The target is a dinitrogenase iron-molybdenum cofactor biosynthesis domain-containing protein from Clostridia.

Target sequence: MGCIAVKVAIAKWENSISPLFDVSRELLVAEVERGQAITRRLVRFVEGDWFSRIEQVVNQGVETLICGGISDFYYRHLLARGIRVIPWVTGEVEEVLQAFGQNELSGKKFAMPGSGRWRRRCRGGW

Starting antibody Fv, with heavy (HC) and light (LC) chains each numbered sequentially: VH: QVQLVQSGAEVKKPGSSVKVSCKASGYTFTSYDINWVRQAPGQGLEWMGWIVPLSGSTYYNPKFKGRVTITADKSTSTAYMELSSLRSEDTAVYYCAREGEDFGLGYWGQGTTVTVSS VL: DIVMTQSPDSLAVSLGERATINCRSSQSLLLPSGGSSLEWYQQKPGQPPKLLIYKASTRASGVPDRFSGSGSGTDFTLTISSLQAEDVAVYYCFHGLKAPFTFGGGTKVEIK

The predicted pose of the binder on its target:
């Protein structure tokens, strides 16, 4: 059995999911294996243009970004670079990370208010 | 005004390579991605890949299996597409295209005809 | 890869009549805003493609209002409400959501 660690980034503000990726200042980068986060690293965004923000995420080598709100512009560019984006998430970073590892992030507890239509259409393959 | 001017038509033998240029003007070259699209005679449009000129990062359609190389020269505001190991089915018009301010490929070069024949 | 399927391959429409072109994607093109990452291009012989519609329903600058796009998710339609002589062209749908980006097979529109 291949227990491959999954690398995930979470756009955050202090201990919470940042409400908007486009201006968030920090990423928590974690490796998750067998439902458990085995590494955690804080990454602070360096000021720059929009290309720089996308590259800073890509350079972390993550396959998934978890965030709150995100513009269509950033969403599309991250997907184009092969990063899966899980938007409209709210809550405390550690609870979100744990739920991600347990494949429970789609629960109502973590849904940003007003996101129900999008989440229903995109749910299932988180 | 935004303008993309491509290099002239090329006639090539099978097994050789072609490098098409796309010179951009009328905007800040490093602020927008450049895409390459081709069209064989009588056929539809086919996306080949794109480049982020600011960083040089590239993305390729796997259909081309490493035969395509896209580069950008910031000092001359010019993007390049090189296709190697040419085959007769690579005979096509090759376009460069830049995104508009929102979505979509709003600006296109005039096209470069590449003919591959023995 | 996201496959884009257009129908019909060709159609002939009388001047002033409605032309309808369909496009289906194999995966959802939905964006966070609720829009869809779907574009329509017009191509006349010997010319590069021209962007008509982006985000499924937004007309590009300078595009006449007889062109409209509709649909979301996976099913999309381009409508020309009153076909003009200059609308004879091949029309392509396209997604730029995630690489590789792909075009539909094209729909040739002619005057009946």
């Amino acid at each position: 059995m291949g227990c491959i660690a999954v690398k995930v980034a979470i756009a955050k503000w202090e201990n919470s999911i940042s409400p908007l990726f486009d201006v968030s200042r920090e990423l928590l980068v974690a490796e998750v294996e067998r439902g458990q986060a085995i590494t955690r690293r804080l990454v602070r965004f360096v000021e720059g243009d929009w290309f720089s923000r996308i590259e800073q995420v890509v350079n972390q080598g993550v396959e998934t970004l978890i965030c709150g709100g995100i513009s269509d512009f950033y969403y599309r560019h991250l997907l184009a670079r092969g990063i899966r984006v899980i938007p409209w998430v709210t809550g405390e970073v550690e609870e979100v990370l744990q739920a991600f590892g347990q494949n429970e992030l789609s629960g109502k507890k973590f849904a940003m208010p007003g996101s129900g239509r999008w989440r229903r259409r995109c749910r299932g393959g988180w | 005004q935004v303008q993309l001017v491509q290099s002239g038509a090329e006639v090539k033998k099978p097994g050789s390579s072609v490098k098409v240029s796309c010179k951009a003007s009328g905007y800040t070259f490093t602020s927008y991605d450049i895409n390459w699209v081709r069209q064989a005679p009588g056929q539809g449009l086919e996306w080949m890949g794109w480049i982020v000129p600011l960083s040089g990062s590239t993305y390729y359609n796997p259909k081309f299996k490493g035969r395509v190389t896209i580069t950008a020269d910031k000092s001359t505001s010019t993007a390049y597409m090189e296709l190697s190991s040419l085959r007769s089915e690579d005979t096509a018009v090759y376009y460069c295209a830049r995104e508009g301010e929102d979505f979509g490929l709003g600006y296109w070069g005039q096209g470069t005809t590449v003919t591959v024949s023995s | 890869d996201i496959v884009m399927t257009q129908s019909p391959d060709s159609l002939a429409v009388s001047l002033g009549e409605r032309a309808t072109i369909n496009c289906r994607s194999s995966q959802s093109l939905l964006l966070p805003s609720g829009g869809s990452s779907l574009e329509w291009y017009q191509q006349k012989p010997g010319q590069p493609p021209k962007l008509l519609i982006y985000k499924a329903s937004t007309r590009a600058s300078g595009v006449p209002d007889r062109f409209s796009g509709s649909g979301s998710g996976t099913d999309f339609t381009l409508t020309i409400s009153s076909l003009q002589a200059e609308d004879v062209a091949v029309y392509y749908c396209f997604h730029g959501l995630k690489a590789p980006f792909t075009f539909g097979g094209g729909t040739k529109v002619e005057i009946k």

All structures and effects on binding described here are computational predictions, not measurements.

The first design combines HC Y59W and LC L97I. HC Y59, in CDR-H2, rests against target R81, and LC L97, in CDR-L3, against target L79. The pair is predicted to strongly destabilize the complex relative to the starting antibody, which remains the current lead. No reliable binding pose emerges. The larger indole or the β-branched isoleucine may fit poorly along this target helix, but their effects cannot be separated.

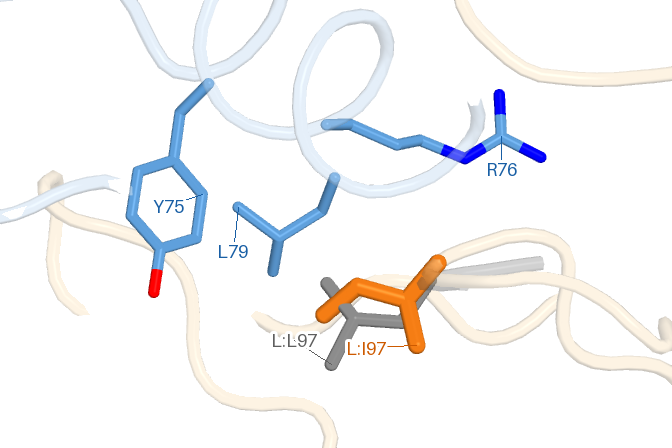
LC L97I, with the old side chain in gray, the new one in orange and target Y75, R76 and L79 in blue. Dashes in these pictures mark polar contacts in a single prediction; a bond that most other predictions lack is treated as absent in the text.

HC Y59K alone replaces the ring lying against target R81 with a flexible, positively charged side chain. A large destabilization is predicted, and the antibody cannot be placed with confidence. Lysine may repel the arginine. Since the tryptophan design also fares badly, the site may prefer an aromatic ring of tyrosine's size.

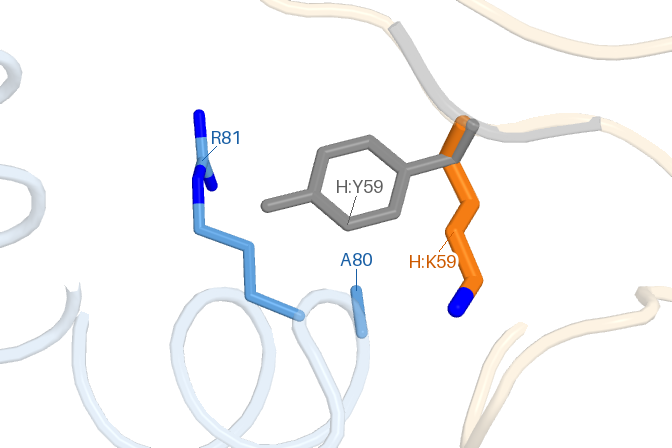
HC Y59K, overlaid on the earlier design's pose, with target A80 and R81.

HC L54R changes a CDR-H2 leucine that touches target F51. It is predicted to stabilize the complex, and this design becomes the current lead. The arginine forms a salt bridge with target D49, while LC L30 gains contact with target C122 and LC L97 with target R76. The likely benefit is pairing with an acid that leucine cannot engage.

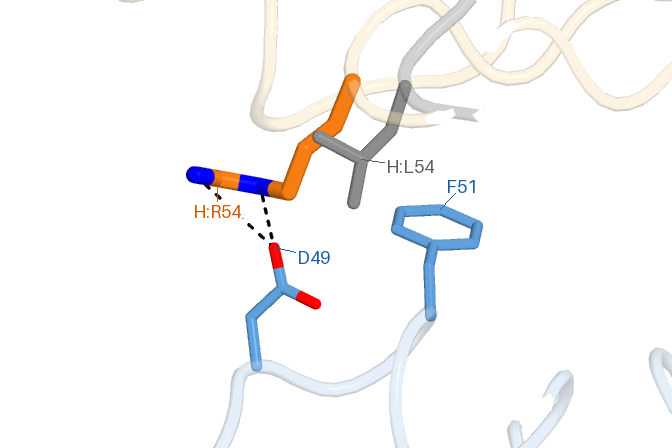
HC L54R beside target D49 and F51.

The next design adds LC S37G and LC K98V. The serine, in CDR-L1, only grazes target R76, and the lysine, in CDR-L3, lies against target L79. Together they are predicted to stabilize the complex, so both join the current lead. LC G37 has no lasting target contact, and LC V98 stays on L79. Elsewhere, HC F103 leaves target F73, LC L97 leaves target Y75, and the LC G96 backbone loses its hydrogen bond to target R76. Valine may suit a hydrophobic neighbor better than lysine does, but the contacts do not readily explain the gain, and neither change is tested alone.

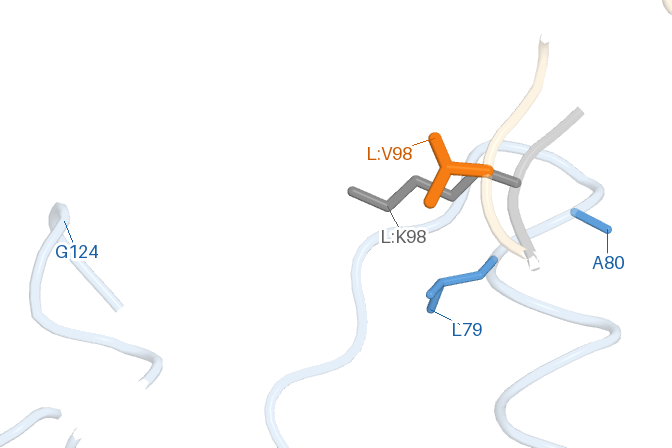
LC K98V with target L79, A80 and G124.

HC R54D reverses the charge of the residue that pairs with target D49 and, in the current lead, also touches target F51. The complex is predicted to be much less stable. Aspartate keeps the F51 contact but loses the salt bridge, and the backbone hydrogen bond between LC P32 and target W88 also disappears. Repulsion from D49 probably adds to the cost.

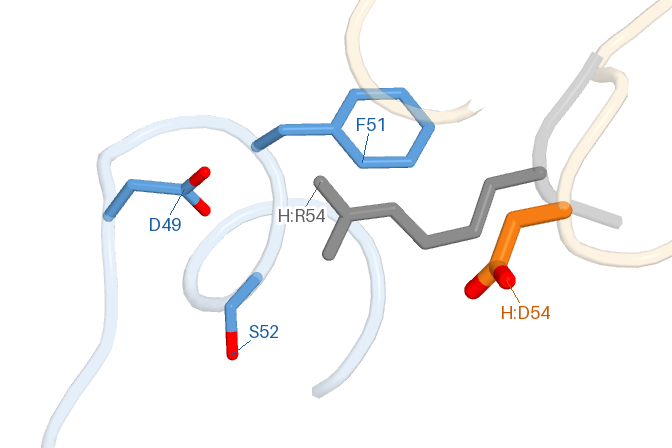
HC R54D near target D49, F51 and S52.

LC L30M is paired with LC L97I. LC L30, in CDR-L1, sits against target W118 and R121, while LC L97 touches target R76 and shares a backbone-to-backbone hydrogen bond with target A80. This combination is predicted to destabilize the complex and is not kept. Methionine retains the same partners, and isoleucine keeps the hydrogen bond but shifts from R76 to target L79. LC L97I is a plausible cause, since it also appears in the first design, though neither design isolates it.

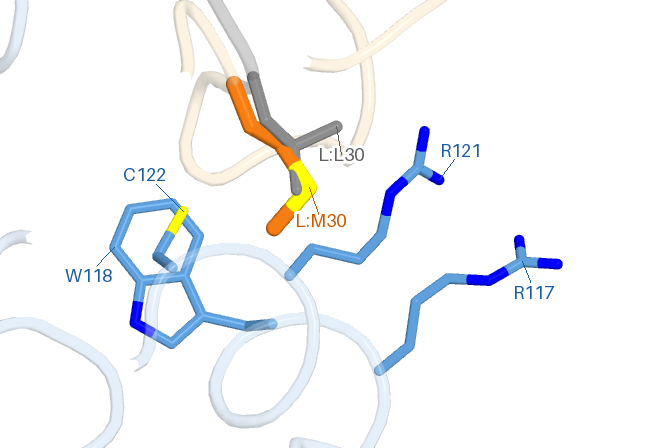
LC L30M among target R117, W118, R121 and C122.

HC Y32I alters a CDR-H1 tyrosine that makes no consistent contact with the target. Predicted stability is essentially unchanged, and the current lead keeps the tyrosine. Isoleucine does not engage the target either, which probably explains the indifference.

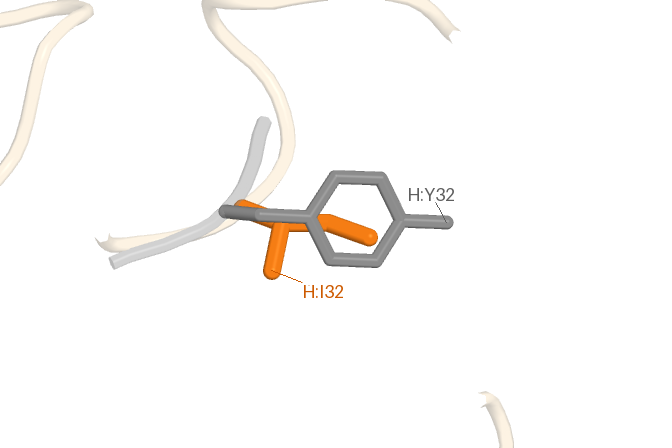
HC Y32I, with no target residue near enough to be drawn.

Another design combines HC S31A and LC P32G. HC S31 only brushes target W50 and F51. LC P32, in CDR-L1, nestles against target I70, D72 and Y75 and makes a backbone hydrogen bond to target W88. The changes are predicted to destabilize the complex severely, leaving no dependable pose. Glycine removes both proline's packing surface and its backbone restraint, which could loosen the loop, although a contribution from HC S31A cannot be excluded.

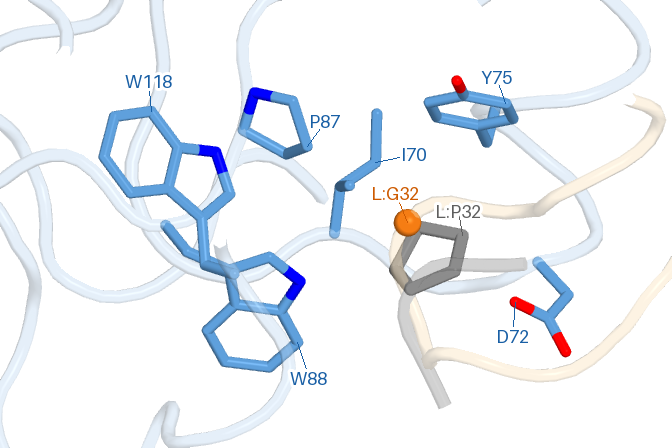
LC P32G with target I70, D72, Y75, P87, W88 and W118.

LC P32W, on its own, puts a large aromatic group where proline meets target I70, D72, Y75 and W88. The prediction is a sharp loss of stability, and the modelled pose is too uncertain to yield contacts. Tryptophan may be too bulky for the site, or the loop may need proline to hold its shape.

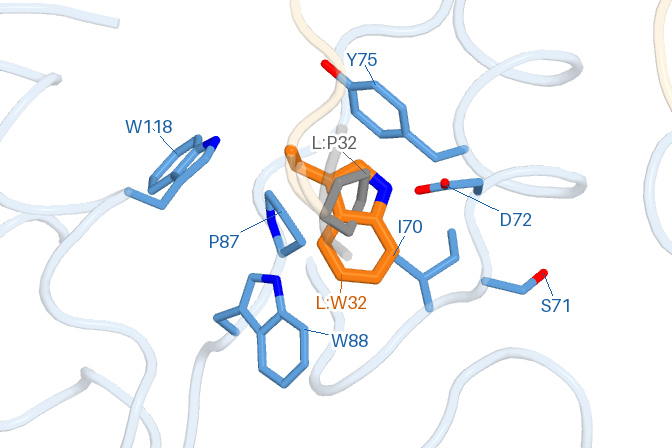
LC P32W with target I70, S71, D72, Y75, P87, W88 and W118.

HC F103H comes together with LC P32F. HC F103, in CDR-H3, lies against target D72 and R76, so it shares D72 with the LC proline. This design is predicted to greatly destabilize the complex, again without a credible pose. Phenylalanine at LC 32 may cause the same trouble as tryptophan, and histidine offers a smaller, more polar packing surface at HC 103. Either or both could be responsible.

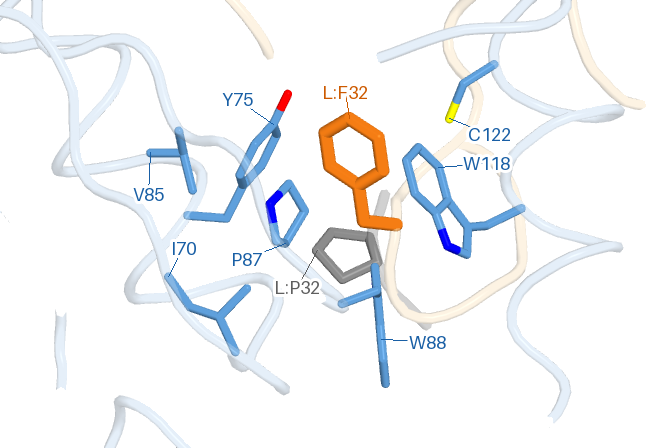
LC P32F with target I70, Y75, V85, P87, W88, W118 and C122.

HC R54V puts a small hydrophobic residue in place of the arginine that contacts target D49 and F51. It is predicted to destabilize the complex, though less than aspartate does, and arginine stays. Valine touches F51 but cannot form the salt bridge. The series suggests that charge governs this position: positive is favored, neutral leucine and valine are less so, and negative is the most costly.

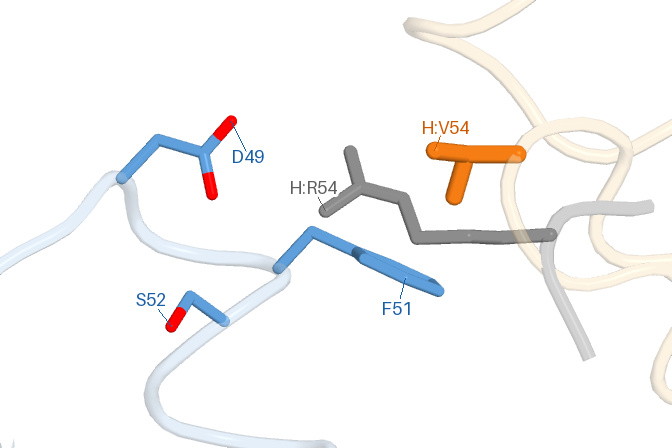
HC R54V near target D49, F51 and S52.

HC W50F trims the CDR-H2 aromatic residue that lies against target A80 and R81. The smaller ring is predicted to stabilize the complex and is carried into the current lead. Phenylalanine keeps both partners, and HC E99 gains a hydrogen bond to target H77. Less bulk may let the target helix settle more favorably against CDR-H3.

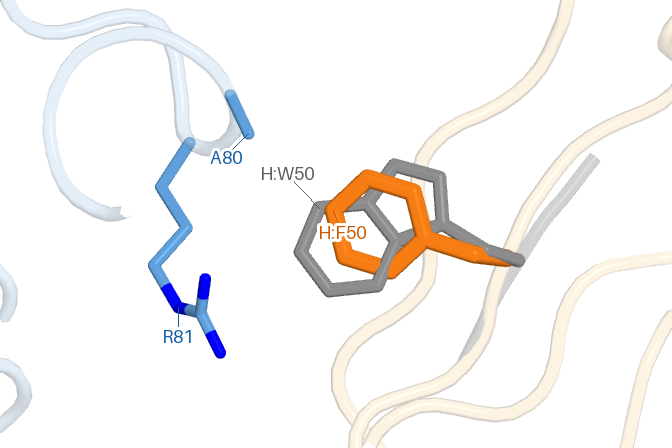
HC W50F against target A80 and R81.

HC E99M and LC L31G are made together. HC E99, in CDR-H3, has a salt bridge to target R76 as well as the bond to H77. LC L31 contacts target D72 and Y75 and makes a backbone hydrogen bond to target W118. A major destabilization is predicted. Methionine finds no steady partner, and glycine only skims the leucine's former neighbors. LC K55 loses its packing and salt bridge with target D72, and LC S33 loses a hydrogen bond to that residue. New contacts appear, from LC P32 to target P87, LC S33 to the target I70 backbone and the LC G35 backbone to D72, but apparently do not compensate. Lost charge pairing and lost packing are both plausible causes, and the design cannot distinguish them.

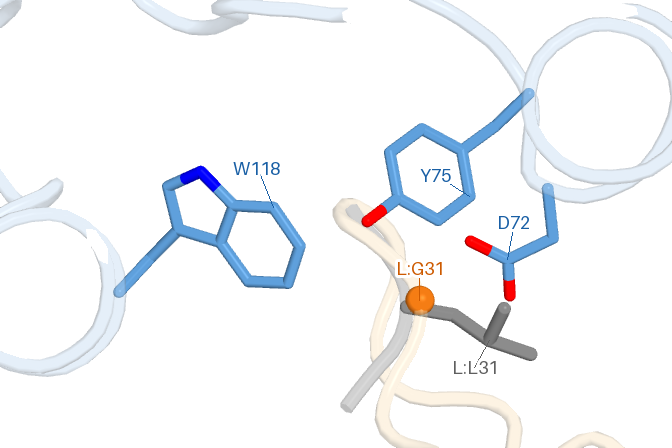
LC L31G with target D72, Y75 and W118.

LC L30K introduces a charge where the current lead's leucine touches target W118 and C122. It is predicted to leave the complex about as stable as before and is not adopted. Lysine lies against target R121 despite their like charges. The position may be exposed enough for solvent to soften the repulsion.

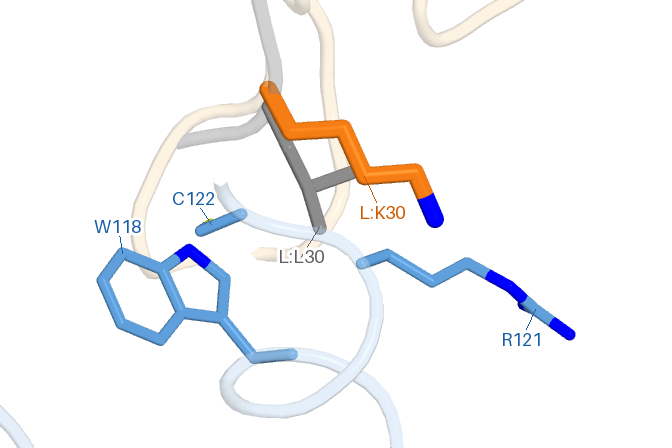
LC L30K beside target W118, R121 and C122.

LC P32I substitutes a branched aliphatic residue for the proline that rests on target I70, D72, Y75 and W88 and has the backbone hydrogen bond to W88. The change is predicted to destabilize the complex, though less than tryptophan does. Isoleucine touches target I70, Y75, P87, W88 and W118, and its backbone hydrogen bond goes to D72 instead. HC S31, Y32 and V52 gain contacts with target D49, F51 and E55, respectively, while HC E99 loses target H77 and LC L30 loses target C122. These scattered shifts suggest that the antibody sits differently without proline, and that the added contacts do not make up for the altered fit.

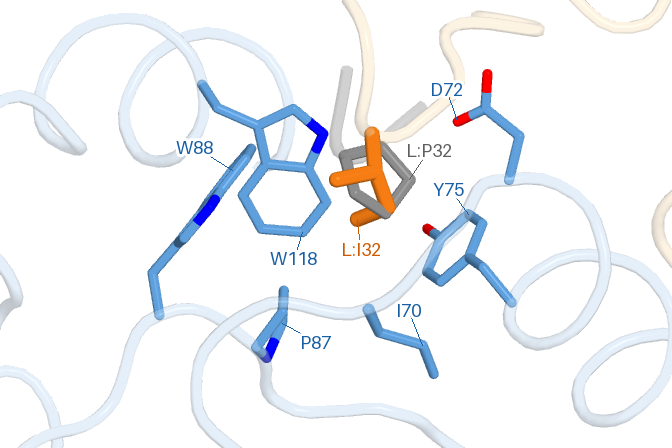
LC P32I with target I70, D72, Y75, P87, W88 and W118.

The best design overall carries HC W50F, HC L54R, LC S37G and LC K98V. Together these changes are predicted to stabilize the complex greatly relative to the start, and the interface is modelled with confidence.

Final sequence: VH: QVQLVQSGAEVKKPGSSVKVSCKASGYTFTSYDINWVRQAPGQGLEWMGFIVPRSGSTYYNPKFKGRVTITADKSTSTAYMELSSLRSEDTAVYYCAREGEDFGLGYWGQGTTVTVSS VL: DIVMTQSPDSLAVSLGERATINCRSSQSLLLPSGGSGLEWYQQKPGQPPKLLIYKASTRASGVPDRFSGSGSGTDFTLTISSLQAEDVAVYYCFHGLVAPFTFGGGTKVEIK

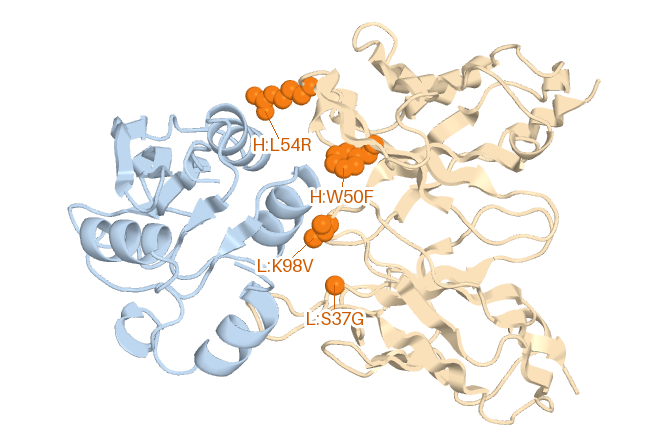
The whole final complex, with the target in pale blue, the antibody in pale orange and side chains that differ from the start as orange spheres.

The predictions favor a binder that covers the target's helical stretch from D72 to R81 with close packing and complementary charges. In the final model, LC K55 and S33 engage target D72, HC E99 engages target R76 and H77, and HC D33 pairs with target R81. Against target A80 and R81, phenylalanine is preferred to tryptophan at HC 50, and tyrosine is worth keeping at HC 59. HC F103 and LC L31, L97, V98 and F101 supply further hydrophobic packing, though their individual contributions are untested. LC G37 and V98 are supported only as a pair.

On either side of that core, the predictions favor arginine at HC 54 to reach target D49, and proline at LC 32 to fit among target I70, Y75 and W88. They argue against an acid at HC 54, lysine at HC 59, every replacement tried for LC P32, and removing the HC E99 charge together with the LC L31 side chain. LC L97I also deserves caution. HC 32 and LC 30 appear more tolerant, although neither yields a predicted gain with the residues tried.